# Fitting a minibinder to the surface of TonB

The surface considered here comprises a helix, a strand and their neighbouring loops, with both aromatic and polar side chains. It belongs to the energy transducer TonB from Kaistella, and the sequence may represent just one domain.

Target: MFAQVNDNGDQLNEVVETADKIPEFPGGIYEYQNQFVKAFRYEKFEGKGKLRTTVIFILEKDGSITDVKALGGSQLLNDESIRAVKKIKTKWIPAEINGEKVRFRLRFPFSTEIDQPIHIPLTL

Starting minibinder, 88 residues: MSESESARVLRFEQEVEDEDGEKHRLTSYYIRRYDENGKEYIDPIYKIDDEIYYSPPEERVYIDENGYLVLEIRDKDGNKRRLRFRLR

Computed backbone of the complex, before any changes:
Amino acid sequence: MFAQVNDNGDQLNEVVETADKIPEFPGGIYEYQNQFVKAFRYEKFEGKGKLRTTVIFILEKDGSITDVKALGGSQLLNDESIRAVKKIKTKWIPAEINGEKVRFRLRFPFSTEIDQPIHIPLTL
Amino acid sequence: MSESESARVLRFEQEVEDEDGEKHRLTSYYIRRYDENGKEYIDPIYKIDDEIYYSPPEERVYIDENGYLVLEIRDKDGNKRRLRFRLR
Repeated sequence: MFAQVNDNGDQLNEVVETADKIPEFPGGIYEYQNQFVKAFRYEKFEGKGKLRTTVIFILEKDGSITDVKALGGSQLLNDESIRAVKKIKTKWIPAEINGEKVRFRLRFPFSTEIDQPIHIPLTL
Repeated sequence: MSESESARVLRFEQEVEDEDGEKHRLTSYYIRRYDENGKEYIDPIYKIDDEIYYSPPEERVYIDENGYLVLEIRDKDGNKRRLRFRLR
């Protein structure tokens, strides 16, 4: 297992995808997904069937989110996904390498299925 | 308890590997619900292959220091389970 070795020069602004301490959302990654889903305006997608995209953003050293992108989906879905991520006000606990906070890139693929029958039990 | 109109669900799907290297499909369904004060909350349900798991209020879903996705959740019978999967 290789640990990422930093170069203390300009490498402190590098955006990484692995770290000694992985970024954490308060309440866990599912709480991030819950807040994203809560912000997502599902009405715009009525009648559009199953849609898919991937949300990508940079988690800054202060726990804020920047450079939000969405790839692979329609423009409508990508734009709404970007808007929904930007509505999340909770700050992340940043990633660290050798005790130093680093910028970290996260990727979250997902699908929407709005106004479709649910084929799983919702309780019990 | 039947629910025929919970059509407002966002679904997250990903392929994961268990500790034995077997691939599984993890599907997360986030269902909009409202508490007694009318405040919206999201109730996640997880499907791993054909098995359904429900989240208690204090559930933890996180990525550990080795990069594994960890789900501390309940199965359909209410028993606590701890599942670990490797993300791609």

All structures and outcomes here are computed, with no experimental measurement behind them. Each variant applies swaps to the running best and replaces it only if predicted to bind better. The first running best is the starting design, which has no dependable placement on TonB and so no assignable contacts.

## Variant 1

A7M/K76F puts hydrophobic side chains into two binder loops. With these installed, the design is predicted to be an inferior binder. Its placement remains uncertain, so contacts cannot explain why.

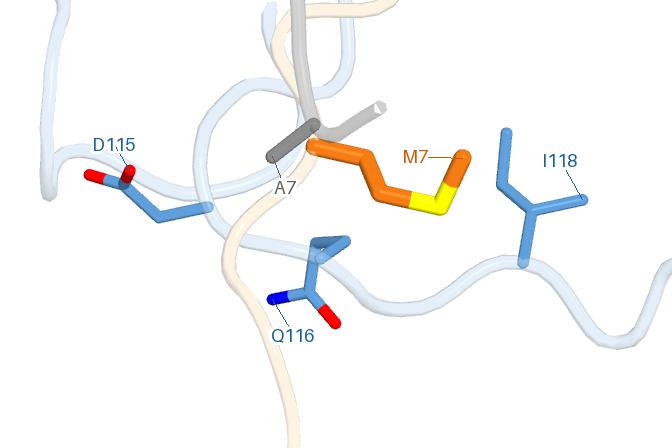
A7M near TonB's D115, Q116 and I118, with the old side chain gray, the new one orange and target residues blue. Dashes in these pictures mark polar contacts in a single prediction; the description keeps to bonds found in a majority of the models.

## Variant 2

Y46W/Y54M/Y62K replaces tyrosines on binder strands 3, 4 and 5. Compared with the running best, it produces roughly equivalent predicted binding and is not kept. None of the new side chains touches TonB consistently.

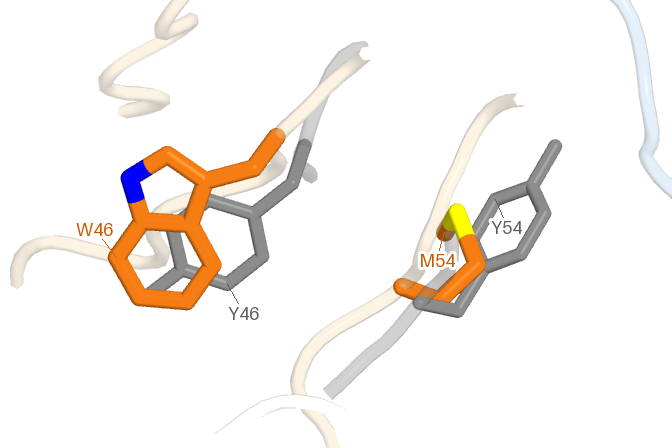
Y54M and Y46W, with the old binder superposed on the new pose and no target residue near enough to draw.

## Variant 3

L10D/E40A/I52K/K76R alters binder strands 1, 3 and 4 and a loop. In predicted standing, the set underperforms the running best. No reliable pose emerges, though charging two hydrophobic strand positions may be costly.

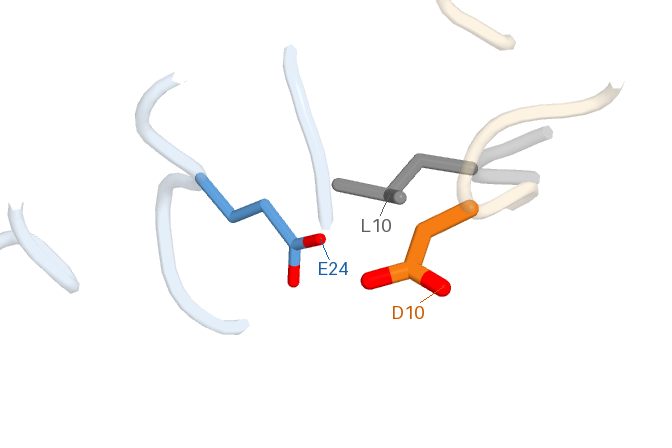
L10D near TonB's E24, with the old binder superposed on the new pose.

## Variant 4

E3F/R11Y/F12H/R33L changes the binder's opening loop and first two strands. Probably, it leaves the design binding less tightly, though this prediction is tentative. The pose is too uncertain to suggest a cause.

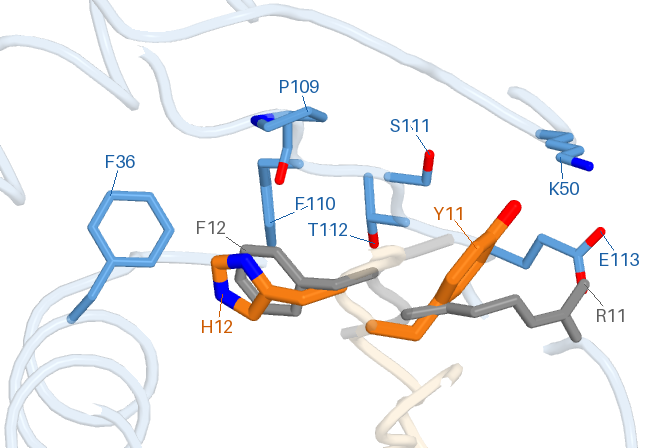
R11Y and F12H near TonB's F36 and residues P109 to E113.

## Variant 5

S6V/F12Y/Y29Q/Y46W spans the binder's opening loop and first three strands. Once it is introduced, the modelled interaction weakens, with no trustworthy contacts to account for it.

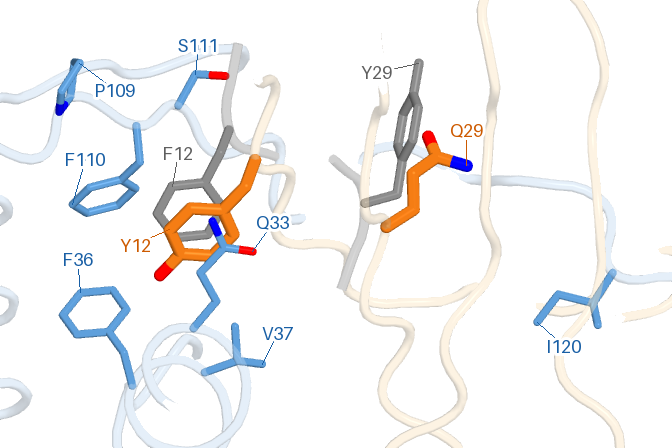
F12Y and Y29Q near TonB's Q33, F36, V37, F110 and I120.

## Variant 6

Y30E/I52Y/E59Y makes a position on binder strand 2 acidic and adds tyrosines to strand 4 and a loop. With these installed, the design is expected to prove inferior. Its placement is unresolved, as is the reason.

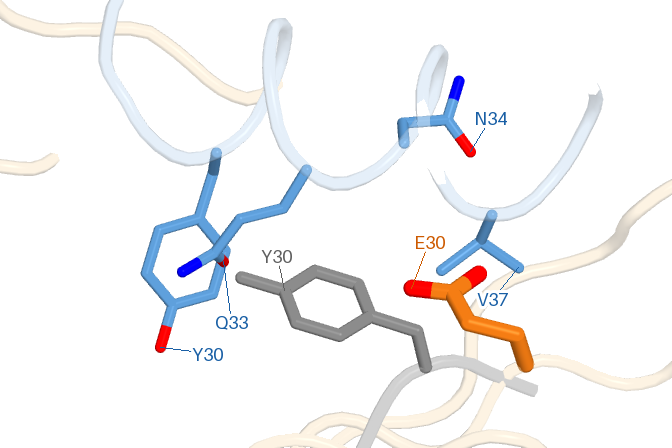
The binder's Y30E near TonB's Y30, Q33, N34 and V37.

## Variant 7

F12V/Y46W/Y54H replaces aromatics on binder strands 1, 3 and 4. Compared with the running best, still the starting design, it produces looser predicted binding and no interpretable interface.

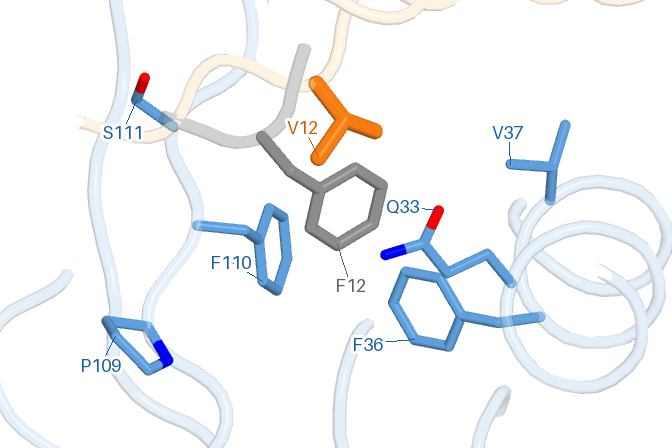
F12V near TonB's Q33, F36, V37 and F110.

## Variant 8

R8Q/L69M neutralizes a binder loop arginine and replaces a leucine on strand 6. The set is predicted to outperform the running best and is carried forward.

A pose now resolves, with Q8 against TonB's Y42 and I114, and M69 against its I29. Flexible methionine may reach that hydrophobic spot more easily, but neither swap is tested alone.

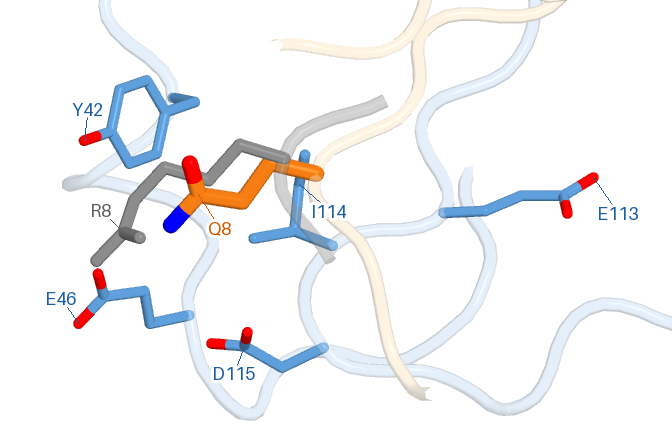
R8Q near TonB's Y42, E46, E113 and I114.

## Variant 9

Y30F removes a hydroxyl from binder strand 2, where the tyrosine hydrogen-bonds to TonB's Q33 and rests against its Q33 and V37. The prediction leaves the design binding more tightly, and the swap is kept.

F30 gives up the hydrogen bond but covers more of the target helix: Y30, Q33, N34 and V37. Without a hydroxyl to satisfy, the ring presumably settles closer. A polar contact need not be worth its cost in packing.

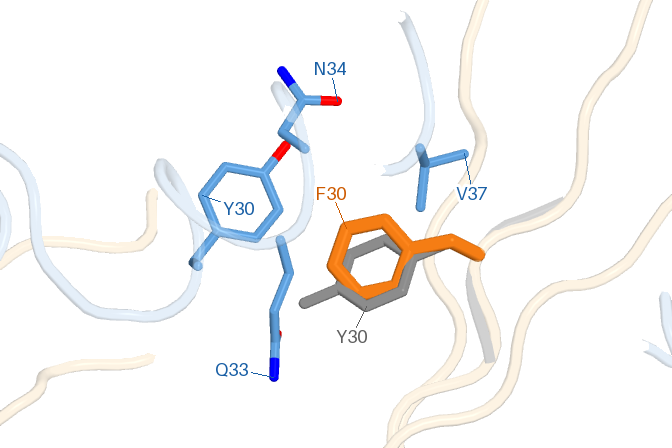
The binder's Y30F beside TonB's Y30, Q33, N34 and V37.

## Variant 10

L10F/R32I/E40K alters binder strands 1, 2 and 3. L10 sits among TonB's F36, V37, F40, F110 and T112. R32 meets the target's Y42 and hydrogen-bonds to its backbone at V37 and F40, while binder E40 has no regular partner. Once the set is introduced, the predicted interaction strengthens, and the swaps stay.

F10 exchanges TonB's F36 for Y42, I32 retains only that tyrosine, and K40 merely grazes the target. Binder Q8 and V9 gain hydrogen bonds to TonB's T112, while binder R11 loses its salt bridge to TonB's E113. Better filling of the space between helix and strand may outweigh the lost polar contacts.

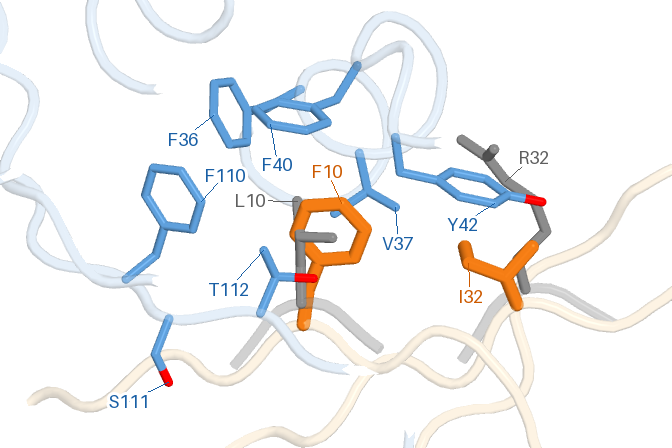
L10F and R32I near TonB's F36, V37, F40, Y42, F110 and T112.

## Variant 11

A7L/S28T/Y46F changes the binder's opening loop and strands 2 and 3. A7 pairs its backbone with TonB's D115 and touches P117; S28 and Y46 only brush the target's Q33 and Y30, respectively. With these swaps installed, the design is predicted to be superior and becomes the running best.

L7 keeps the backbone bond and reaches TonB's L122, while T28 and F46 both lie against its Y30. Together they plausibly give that ring a more nonpolar seat.

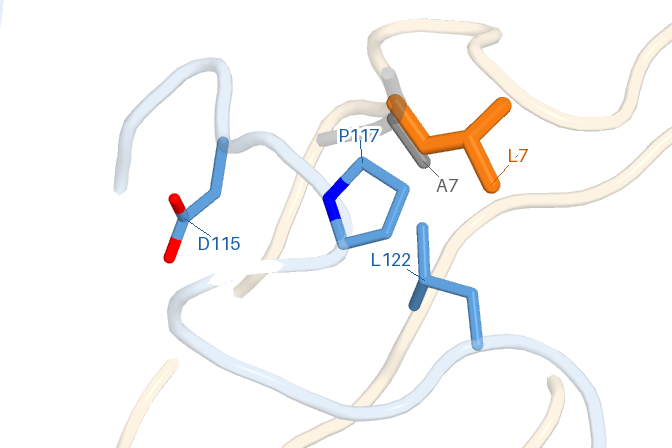
A7L near TonB's D115, P117 and L122.

## Variant 12

Q8R/V9T/Q14N/I63V restores the loop arginine and alters binder strands 1 and 5. Q8 touches TonB's Y42 and I114 and, like V9, hydrogen-bonds to its T112 and E113. Q14 contacts the target's I29 and Q33, and I63 its G27 and G28. Compared with the running best, the set produces tighter predicted binding and is adopted.

R8 now hydrogen-bonds to the backbone of TonB's F45 instead of E113. T9 preserves the backbone bonds, N14 still bonds to the target's Q33, and V63 retains its G27. Arginine's reach may help, although its contribution is not isolated.

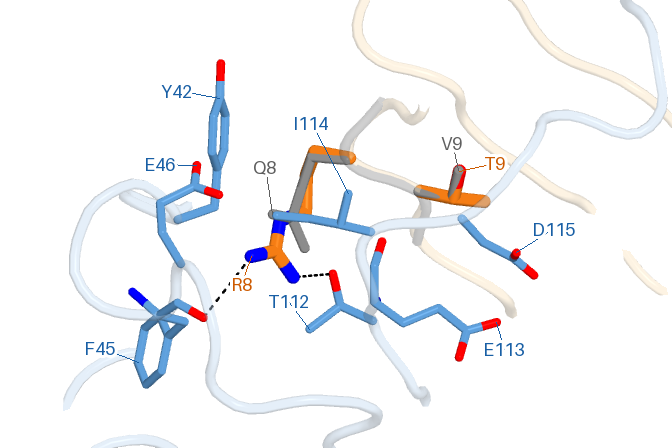
Q8R and V9T near TonB's Y42, F45, T112, E113 and I114.

## Variant 13

S4Y/S55L replaces two binder loop serines, the first skimming TonB's Q116 and the second lacking a consistent partner. The pair outperforms the running best in prediction and is retained.

Y4 makes no lasting contact, and L55 hardly reaches TonB's Y30. These contacts explain little, so the effect may be indirect: binder Y34 and Y54 newly meet the target's Y42 and L124, respectively.

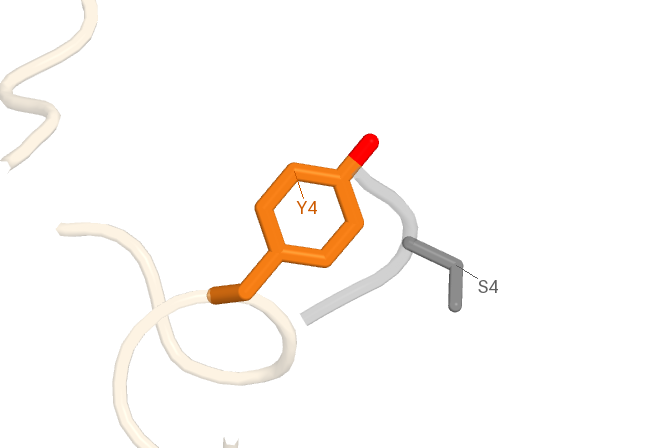
S4Y, with the old binder superposed on the new pose and no target residue near enough to draw.

## Variant 14

T28S/M69R/R88I changes binder T28, which touches TonB's Y30; M69, which covers its G28, I29 and Y30; and the unengaged terminal R88. The prediction leaves the design binding far less tightly.

S28 and R69 touch only the target's Y30, I88 stays unengaged, and binder N14 loses TonB's I29. Placing a charge at this nonpolar patch is a likely, unproven cause.

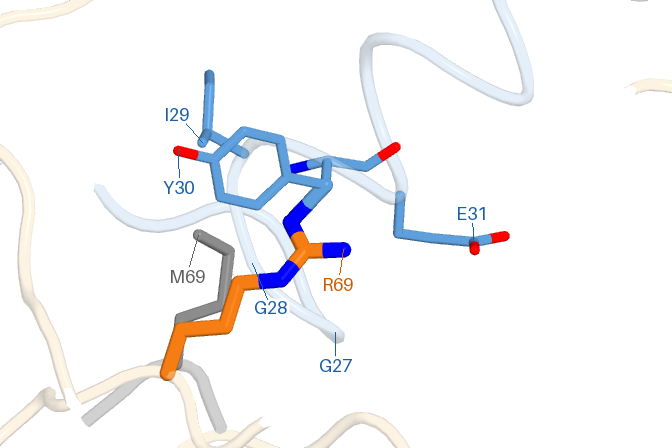
M69R near TonB's residues G27 to E31.

## Variant 15

F10Y/F12M/F30N/I42E replaces binder strand residues that all touch TonB's V37. F10 and F12 also reach its F110, F30 lies along its helix, and I42 meets its K38. Once the set is introduced, the modelled interaction weakens sharply.

The binder no longer has a definite placement. Adding polarity around the target's V37 probably disrupts the hydrophobic centre of the interface.

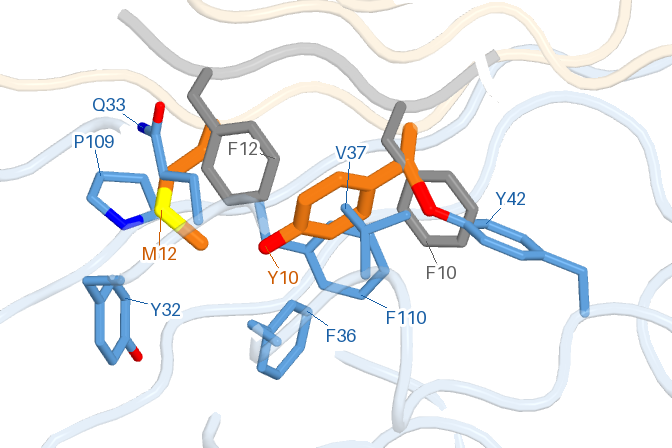
F10Y and F12M near TonB's Q33, F36, V37, Y42 and F110.

## Variant 16

R33V/K40F/K47W removes positive charges from binder strands 2 and 3. Of the old residues, only K40 has a persistent partner, TonB's Y42. With these swaps installed, the design is predicted to be inferior.

Binder F40 scarcely meets that tyrosine, and V33 and W47 find no partner. Binder R8 and T28 lose packing against the target's E113 and Y30, suggesting an indirect cost.

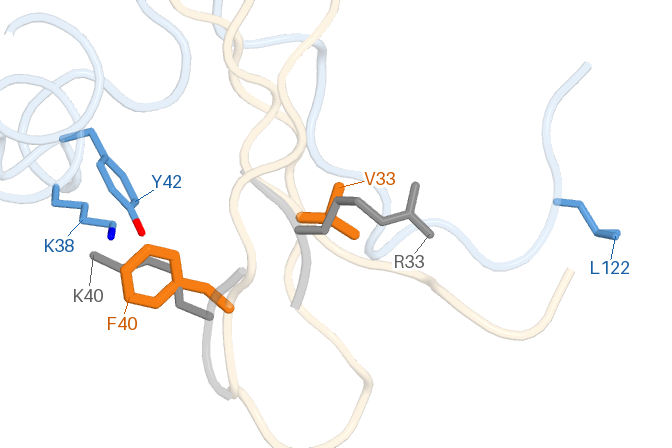
K40F and R33V near TonB's K38, Y42 and L122.

## Variant 17

F30N/F46V removes two binder rings that touch TonB's Y30, with F30 also covering its Q33, N34 and V37. Compared with the running best, the pair produces much looser predicted binding.

N30 retains only the target's V37, whereas V46 keeps its partner. Lost helix coverage is the likeliest reason, and a new hydrogen bond from binder T28 to TonB's Q33 does not compensate.

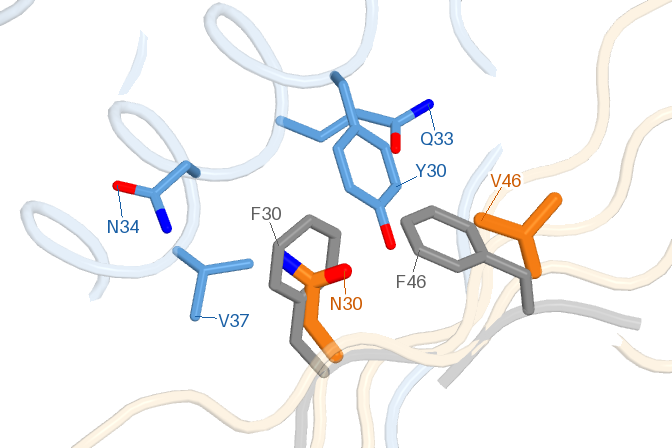
F30N and F46V near TonB's Y30, Q33, N34 and V37.

## Variant 18

R8M/V63G replaces the loop arginine that hydrogen-bonds to TonB's F45 and T112, and the strand valine resting on its G27. The design is expected to bind far less tightly.

M8 lies against the target's F40, Y42, T112 and I114 without either bond. G63 gains a backbone bond to TonB's G27, but other binder residues lose contacts with its G28, I29 and Y30. Either missing polar anchors or loosened packing could be responsible.

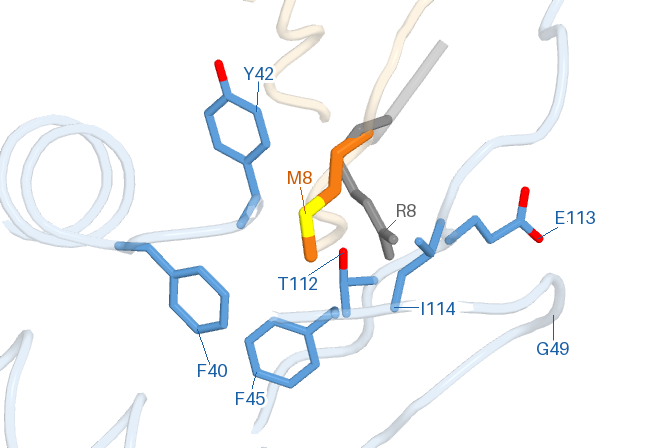
R8M near TonB's F40, Y42, F45, T112 and I114.

## Variant 19

S6D/K40E makes two binder positions acidic: S6, against TonB's I114, and K40, against its Y42. The prediction leaves binding about as tight, so the running best stands.

D6 forms a salt bridge with TonB's K48. E40 hydrogen-bonds to the target's Y42 but approaches its like-charged E43, and binder Y34 loses packing on that tyrosine. Gains and costs may cancel.

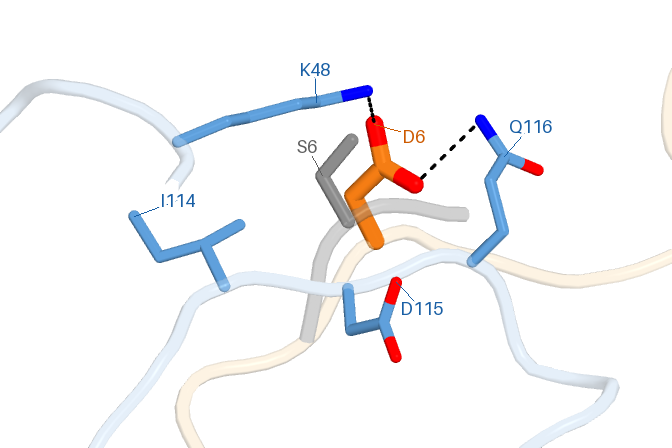
S6D near TonB's K48, I114, D115 and Q116.

## What this surface asks of a binder

The best design is variant 13, which has a confidently modelled interface and is predicted to bind far better than the start.

Final sequence: MSEYESLRTFRFENEVEDEDGEKHRLTTYFIIRYDENGKKYIDPIFKIDDEIYYLPPEERVYVDENGYMVLEIRDKDGNKRRLRFRLR

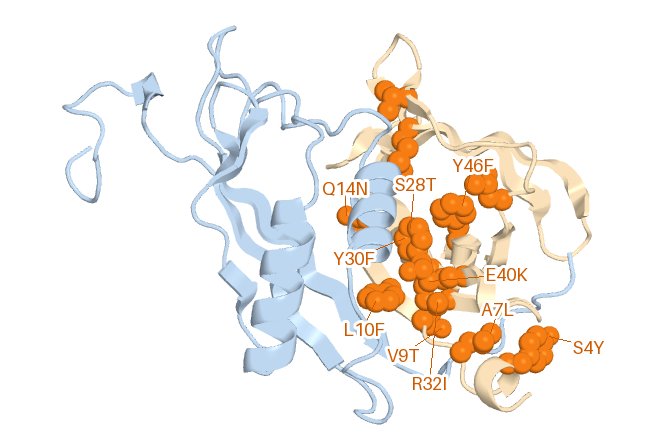
The final complex, with TonB pale blue, the binder pale orange and side chains that differ from the start as orange spheres.

The predictions favor a hydrophobic centre around TonB's V37. Binder F10 and F12 bridge the target's helix and strand, while F30 and I42 cover the helix. Phenylalanine over tyrosine at binder position 30 is the only preference isolated by a single swap.

Around this centre, they favor largely nonpolar cover for the target's tyrosines: binder T28, F46 and M69 for Y30, and F10, I32 and Y34 for Y42. Polar anchoring comes from binder T9 and R11, whose backbones pair with TonB's strand, from N14 at its Q33, and from a long hydrogen-bond donor, R8, at its F45 and T112. Binder position 40 appears to accept either charge.

The predictions disfavor sets that make binder positions 10, 30 or 42 more polar, replace F12, charge position 69, or strip away both R8 and V63. They suggest securing close packing first, and adding hydrogen bonds where that packing survives.